Side-chain swaps in a minibinder against an S1 motif domain

The target is the S1 motif domain of polyribonucleotide nucleotidyltransferase from Xanthomonas oryzae pv. oryzae.

Target sequence: GRIYEGKVAKIMDFGAFVTILPGKDGLVHVSQISSERVEKVGDKLKEGDLVRVKVLEVDKQGRIRLSIK

Starting binder: GETVIIELDPSEEGVFGLLAEVEYNGDNLDIYLYRDEDGIYYVYLYNEDEGRSLASIKFKTTKPVTITATIRENSFSITVEEN

Predicted complex (target, then binder):
Amino acid sequence: GRIYEGKVAKIMDFGAFVTILPGKDGLVHVSQISSERVEKVGDKLKEGDLVRVKVLEVDKQGRIRLSIK
Amino acid sequence: GETVIIELDPSEEGVFGLLAEVEYNGDNLDIYLYRDEDGIYYVYLYNEDEGRSLASIKFKTTKPVTITATIRENSFSITVEEN
Repeated sequence: GRIYEGKVAKIMDFGAFVTILPGKDGLVHVSQISSERVEKVGDKLKEGDLVRVKVLEVDKQGRIRLSIK
Repeated sequence: GETVIIELDPSEEGVFGLLAEVEYNGDNLDIYLYRDEDGIYYVYLYNEDEGRSLASIKFKTTKPVTITATIRENSFSITVEEN
């Protein structure tokens, strides 16, 4: 898993989309935000935040599963 | 109400994606898919205007399935059936 500095593009209750490179977005699922249980994604992340994310998986369509924890 | 029917084939689906978009009573509802590291699929019926999921389900499959999202005035559900 390579680490990027990404920018939070969209907050949802099940996770967040994060842009890691131009045209390259990934999803940080709520389970991947912290080793502690996260009750509300918006309490931890805001649109526009710069976050360090690790690439967990890239699928055949180029979709990227990310982790902050 | 609305009914949205989605076919999911595990051999062709990625780790996440937008499966469908529907407008209901002026709100934009999105149906999202996520697959975790254990191969468990999560499907979310997400309300863009409220910023929250109205319904969700998780399941594991090695076979194609049919996902049905049923959207009613105050009732939202998601079901999954093997094909």

All structures and binding effects described here are computed rather than measured.

The first trial is Glu48Asp, in a binder loop where glutamate forms a salt bridge with target Lys10. In the prediction, the mutant looks like a wash. Binder Tyr32 loses its hydrogen bond to that lysine, but aspartate keeps the bridge, so either acid seems to serve. The starting design remains the current lead.

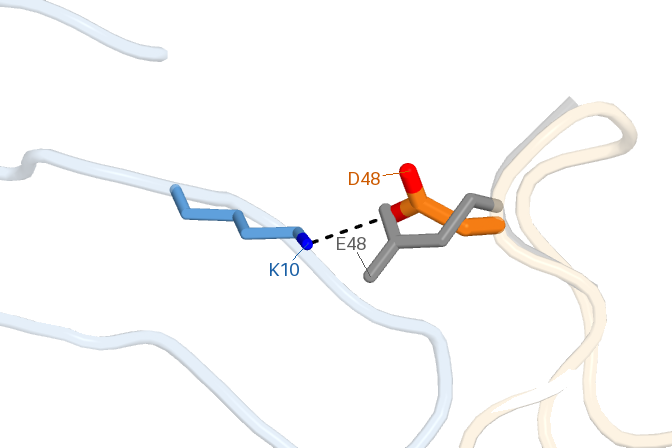
Glu48Asp beside target Lys10, with the old side chain gray, the new one orange and the target blue. These views use one predicted model apiece and draw its polar contacts as dashes; the text goes by what most predictions agree on, which may be fewer bonds.

Phe16Tyr changes a second-strand ring that rests against target Phe17, Gly26, Leu27, Arg63 and Ile64. The mutant is predicted to bind more avidly and becomes the current lead. Tyrosine keeps most of the packing and adds a hydrogen bond to the backbone of target Ile64, probably giving this largely nonpolar contact a polar anchor.

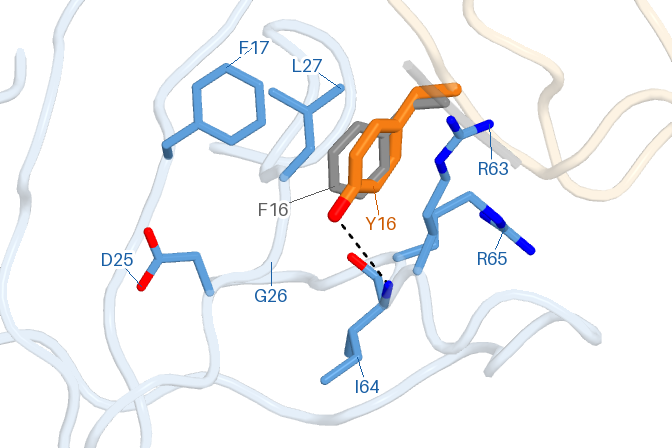
Phe16Tyr among target Phe17, Leu27, Arg63 and Ile64.

Tyr32Trp enlarges a third-strand residue that lies against target Met12 and Phe14. The binder is expected to bind about as tightly, and the swap is left out. Tryptophan trades target Met12 for Phe17, while binder Tyr16 loses its hydrogen bond to target Ile64, so gains and losses may cancel.

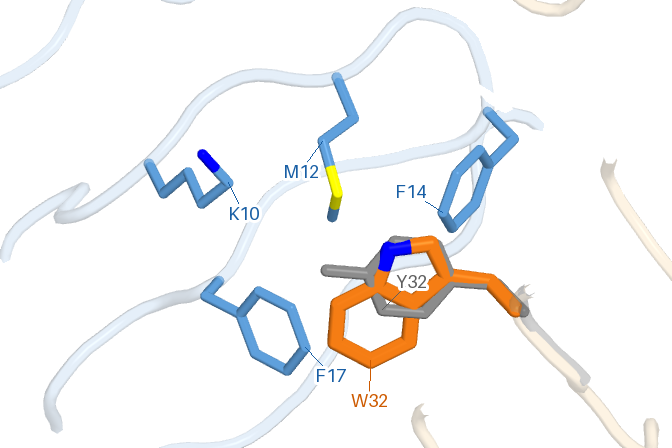
Tyr32Trp with target Lys10, Met12, Phe14 and Phe17.

Gly14Asp + Arg35Asp replaces a loop glycine that grazes target Asp59 and Arg63, and a third-strand arginine paired with target Glu57. The computed binding call is a large loss. No reliable bound arrangement emerges. Both new acids would sit near target acids, making repulsion plausible, though neither swap is tested alone.

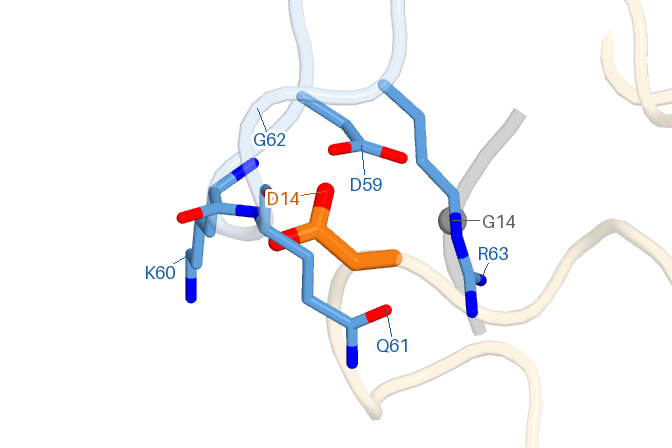
Gly14Asp overlaid on the earlier design's pose, near target Asp59, Gln61 and Arg63.

Tyr46Ala removes a fourth-strand ring that covers target Met12, Asp13 and Phe14. Here is what it does: it sharply lowers predicted affinity. Alanine hardly reaches the patch, and although some contacts form elsewhere, binder Glu48 loses its salt bridge. A methyl group probably buries too little surface to replace the ring.

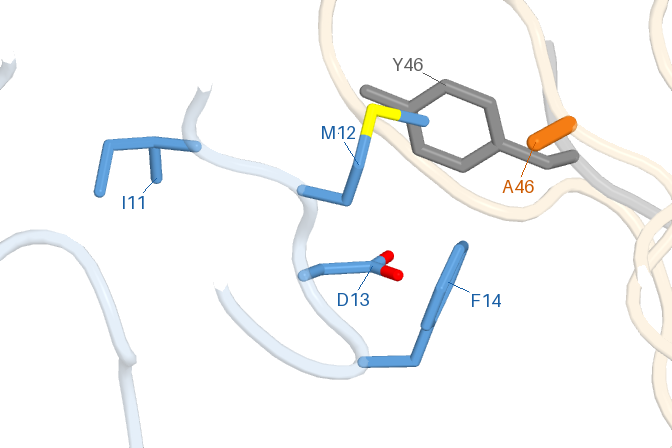
Tyr46Ala facing target Met12, Asp13 and Phe14.

Tyr46Glu puts an acid in place of that same ring. It probably impairs binding severely, as the prediction yields no trustworthy complex. A carboxylate likely suits neither the nonpolar target Met12 and Phe14 nor the negative Asp13 between them.

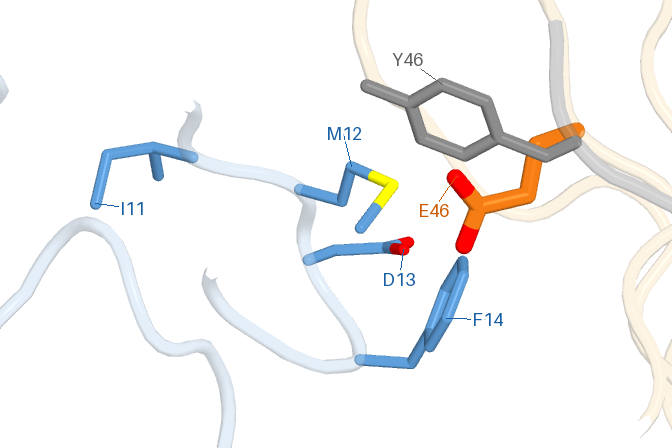
Tyr46Glu overlaid on the earlier design's pose, facing target Met12, Asp13 and Phe14.

Tyr32Val puts a small branched side chain where tyrosine meets target Met12 and Phe14. As modelled, the mutant looks about even with the current lead and is not adopted. Valine still touches target Phe14, suggesting that modest nonpolar contact is enough to hold the level here.

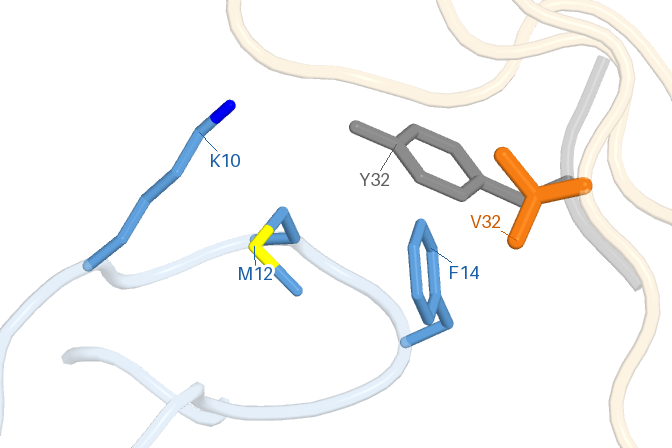
Tyr32Val near target Lys10, Met12 and Phe14.

Tyr34Thr + Tyr46Phe alters the third-strand tyrosine lying on target Leu27, His29 and Arg65, along with the one covering target Met12, Asp13 and Phe14. By prediction, the mutant should bind far less avidly than the current lead. Its placement on the target is uncertain. Losing a ring at binder position 34 seems more drastic than losing a hydroxyl at 46, but the effects cannot be separated.

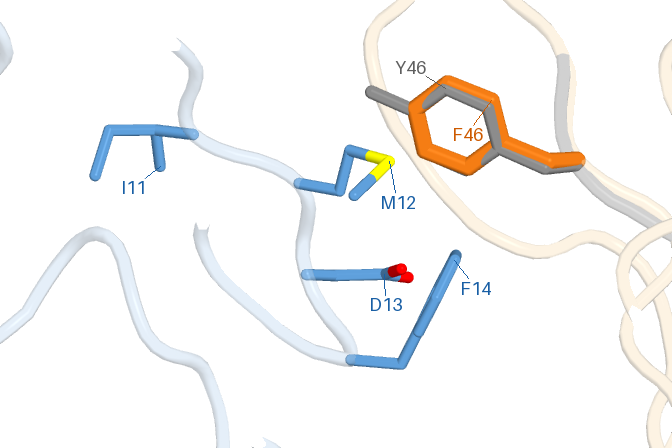
Tyr46Phe overlaid on the earlier design's pose, beside target Met12, Asp13 and Phe14.

Gly17Val + Arg52Lys changes residues in the second and fifth strands that brush target Arg63 and Asp13, respectively. With these swaps, the binder is expected to bind less tightly. Both contacts stay marginal, but binder Tyr16 loses its hydrogen bond to target Ile64. Added bulk next door might shift that tyrosine, though the lysine could also contribute.

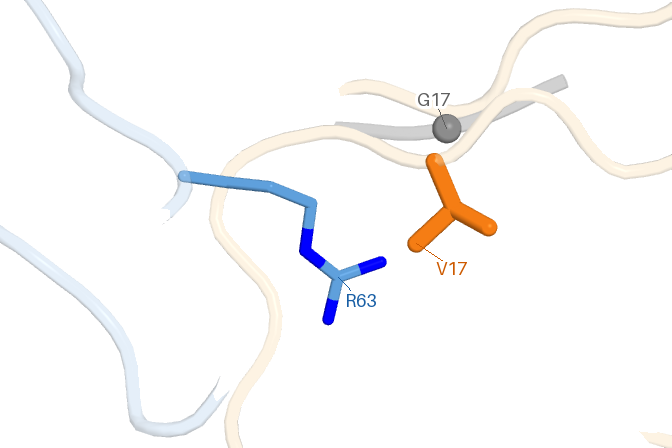
Gly17Val near target Arg63.

Leu18Arg + Lys58Ser also falls in the second and fifth strands, at positions with no lasting contact with the target. The predicted binding call is a gain, and both swaps join Tyr16 in the current lead. Neither new residue engages the target consistently, so the contacts do not explain the result or show which swap matters.

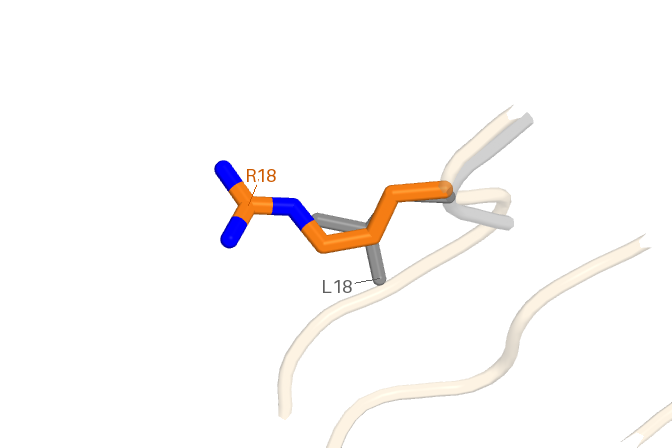
Leu18Arg, with no target residue close enough to draw.

Tyr32Gly + Arg35Lys removes a ring that touches target Met12 and Phe14 and, in the current lead, hydrogen-bonds to target Lys10. It also changes the partner of target Glu57. The modelled effect is a steep drop in affinity. No dependable complex is found. Glycine gives up packing and may loosen the strand, while lysine may bridge less well than arginine, and either could be responsible.

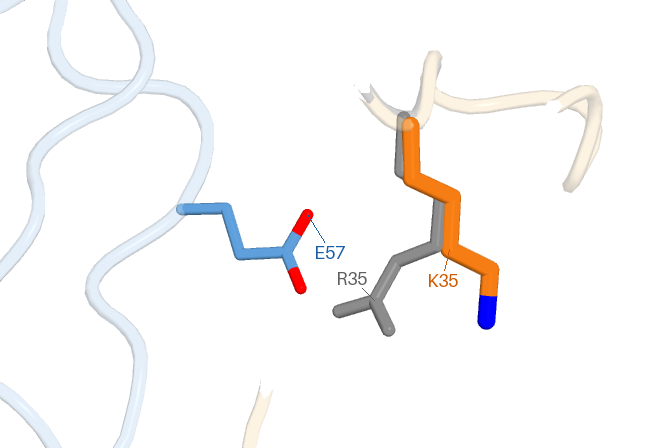
Arg35Lys overlaid on the earlier design's pose, beside target Glu57.

Tyr16Phe + Glu37Asp reverts the tyrosine bonded to the backbone of target Ile64 and shortens a loop acid paired with target Arg65. The pair is predicted to impair binding greatly. The ring packing and salt bridge survive, but the Ile64 bond disappears, as does a hydrogen bond from binder Tyr34 to target Arg65. This fits the earlier benefit of the hydroxyl, though the shorter acid may share the blame.

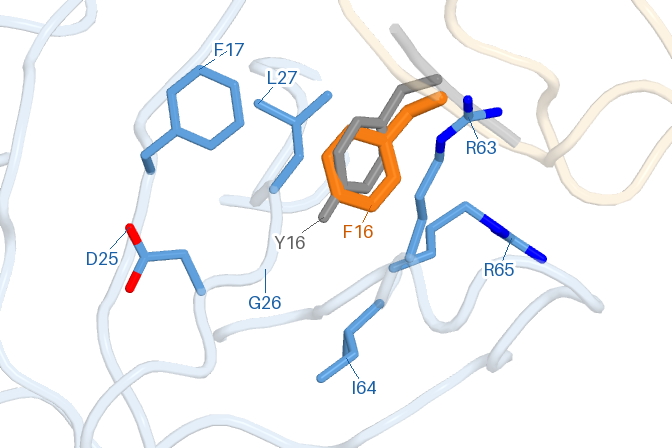
Tyr16Phe among target Phe17, Leu27, Ile64 and Arg65.

Tyr32Trp returns, now alongside binder Arg18 and Ser58, replacing the tyrosine that contacts target Lys10, Met12 and Phe14. In the prediction, the mutant looks like an improvement, and it becomes the current lead. Tryptophan gives up the hydrogen bond to the lysine but spans target Met12, Phe14 and Phe17 together. Earlier it missed the methionine, so fuller coverage of this nonpolar patch may explain why the same swap fares differently in a new background.

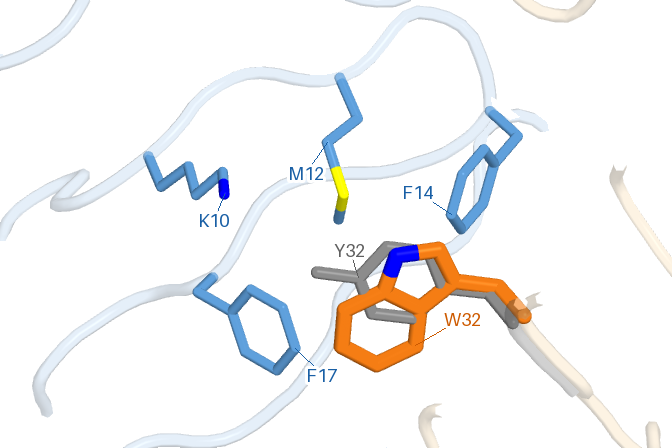
Tyr32Trp beside target Lys10, Met12, Phe14 and Phe17.

Tyr16Ile puts a branched aliphatic group in place of the ring nestled among target Phe17, Leu27, Arg63 and Ile64. The mutant is predicted to bind far less avidly than the current lead. Isoleucine keeps the backbone hydrogen bond to target Arg63 and leans on target Leu27 and Arg65, but loses Phe17 and Ile64. It probably lacks the reach and flat face needed here, as well as the hydroxyl.

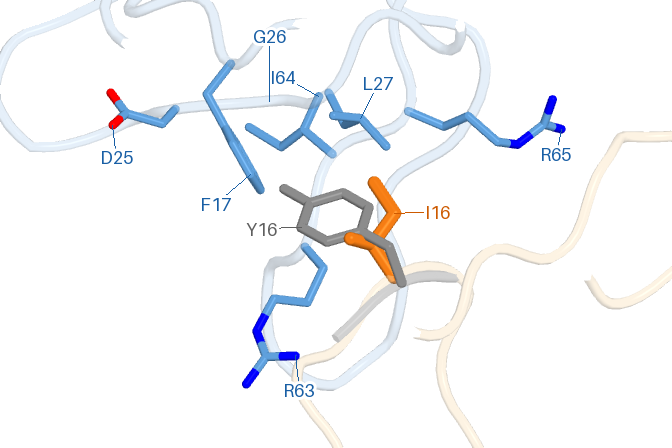
Tyr16Ile among target Phe17, Leu27, Arg63, Ile64 and Arg65.

Asp36Tyr replaces a third-strand acid that only skims target Arg65. With this swap, the binder is expected to bind much less tightly. A backbone hydrogen bond to that arginine appears, while binder Trp32 loses touch with target Met12. Removing negative charge near an arginine may hurt, but the contacts hardly explain so large a loss.

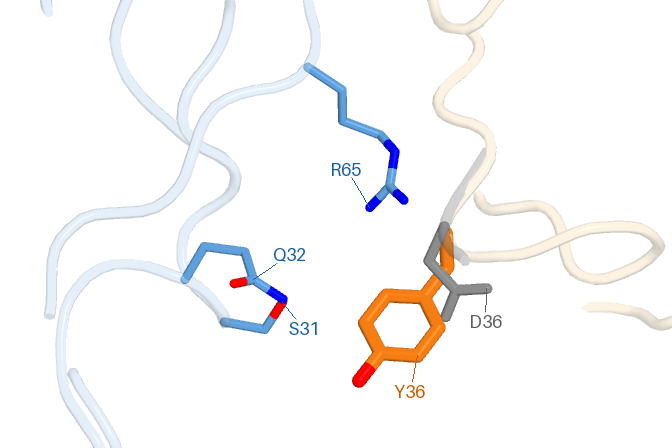
Asp36Tyr near target Ser31, Gln32 and Arg65.

Tyr46Leu + Ser53Tyr changes the ring over target Met12, Asp13 and Phe14, and a fifth-strand serine hydrogen-bonded to that aspartate. The computed binding call is a heavy loss. Leucine retains only target Phe14, the new tyrosine settles against target Asp13 and Phe14, and binder Glu48 loses its salt bridge. A nearby ring apparently cannot stand in for binder Tyr46, although it may also do harm of its own.

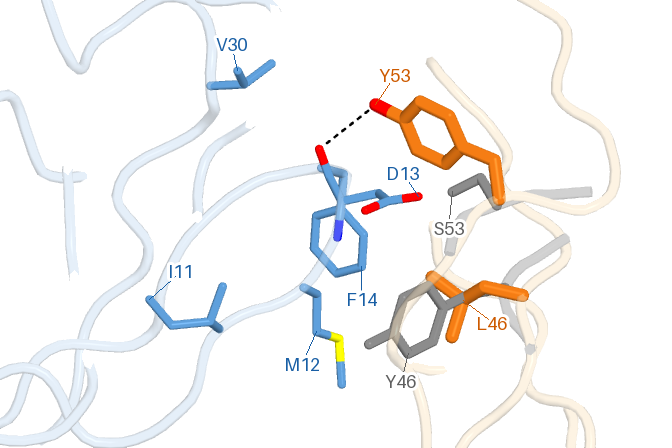
Tyr46Leu + Ser53Tyr facing target Met12, Asp13 and Phe14.

Gly14Leu + Tyr42Arg alters the loop glycine lightly touching target Asp59 and Gln61, and a fourth-strand tyrosine at the edge of target His29. The pair greatly lowers modelled affinity. No convincing binding mode remains to inspect. Leucine might crowd the loop, or arginine might unsettle the sheet.

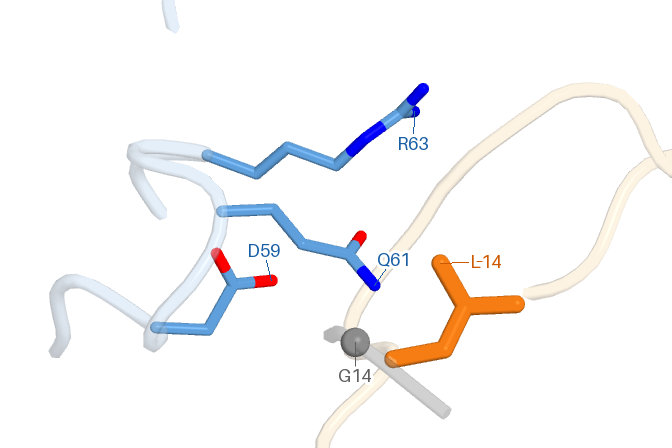
Gly14Leu overlaid on the earlier design's pose, near target Asp59, Gln61 and Arg63.

Glu12Ile replaces a loop acid in glancing contact with target Gln61. It is predicted to make little difference to binding and is not kept. Isoleucine hydrogen-bonds to that glutamine through its backbone, which suggests that the side chain matters little.

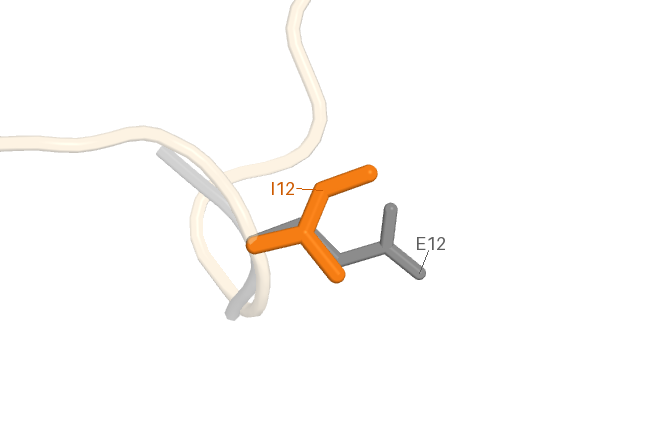
Glu12Ile, with no target residue close enough to draw.

The best design overall carries Phe16Tyr + Leu18Arg + Tyr32Trp + Lys58Ser. It is predicted to bind far better than the starting binder, with a confidently modelled interface.

Final binder: GETVIIELDPSEEGVYGRLAEVEYNGDNLDIWLYRDEDGIYYVYLYNEDEGRSLASISFKTTKPVTITATIRENSFSITVEEN

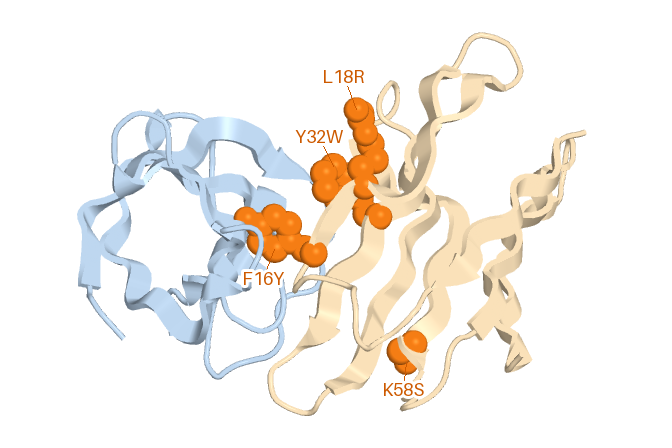
The final complex, with the target pale blue, the binder pale orange and the side chains that differ from the start as orange spheres.

The predictions favor a binder sheet that lays aromatic rings across this target's nonpolar patches. Binder position 16 does best with tyrosine, which meets target Phe17 and Leu27 while bonding to the backbone of Ile64. Position 46 favors tyrosine over target Met12, Asp13 and Phe14. Position 32 tolerates valine, but tryptophan can do better when it covers target Met12, Phe14 and Phe17 together. Binder Val15, Tyr34 and Tyr44 supply further packing, though none is tested alone.

Around these, the favored design keeps complementary polar partners: binder Arg35 for target Glu57, an acid at binder position 48 for target Lys10, and binder Ser53 for target Asp13. The predictions argue against removing the binder's rings at 16 or 46 and against tyrosine at 36. Less certainly, since the evidence comes from paired swaps, they also discourage replacing binder Gly14, Tyr34 or Arg35.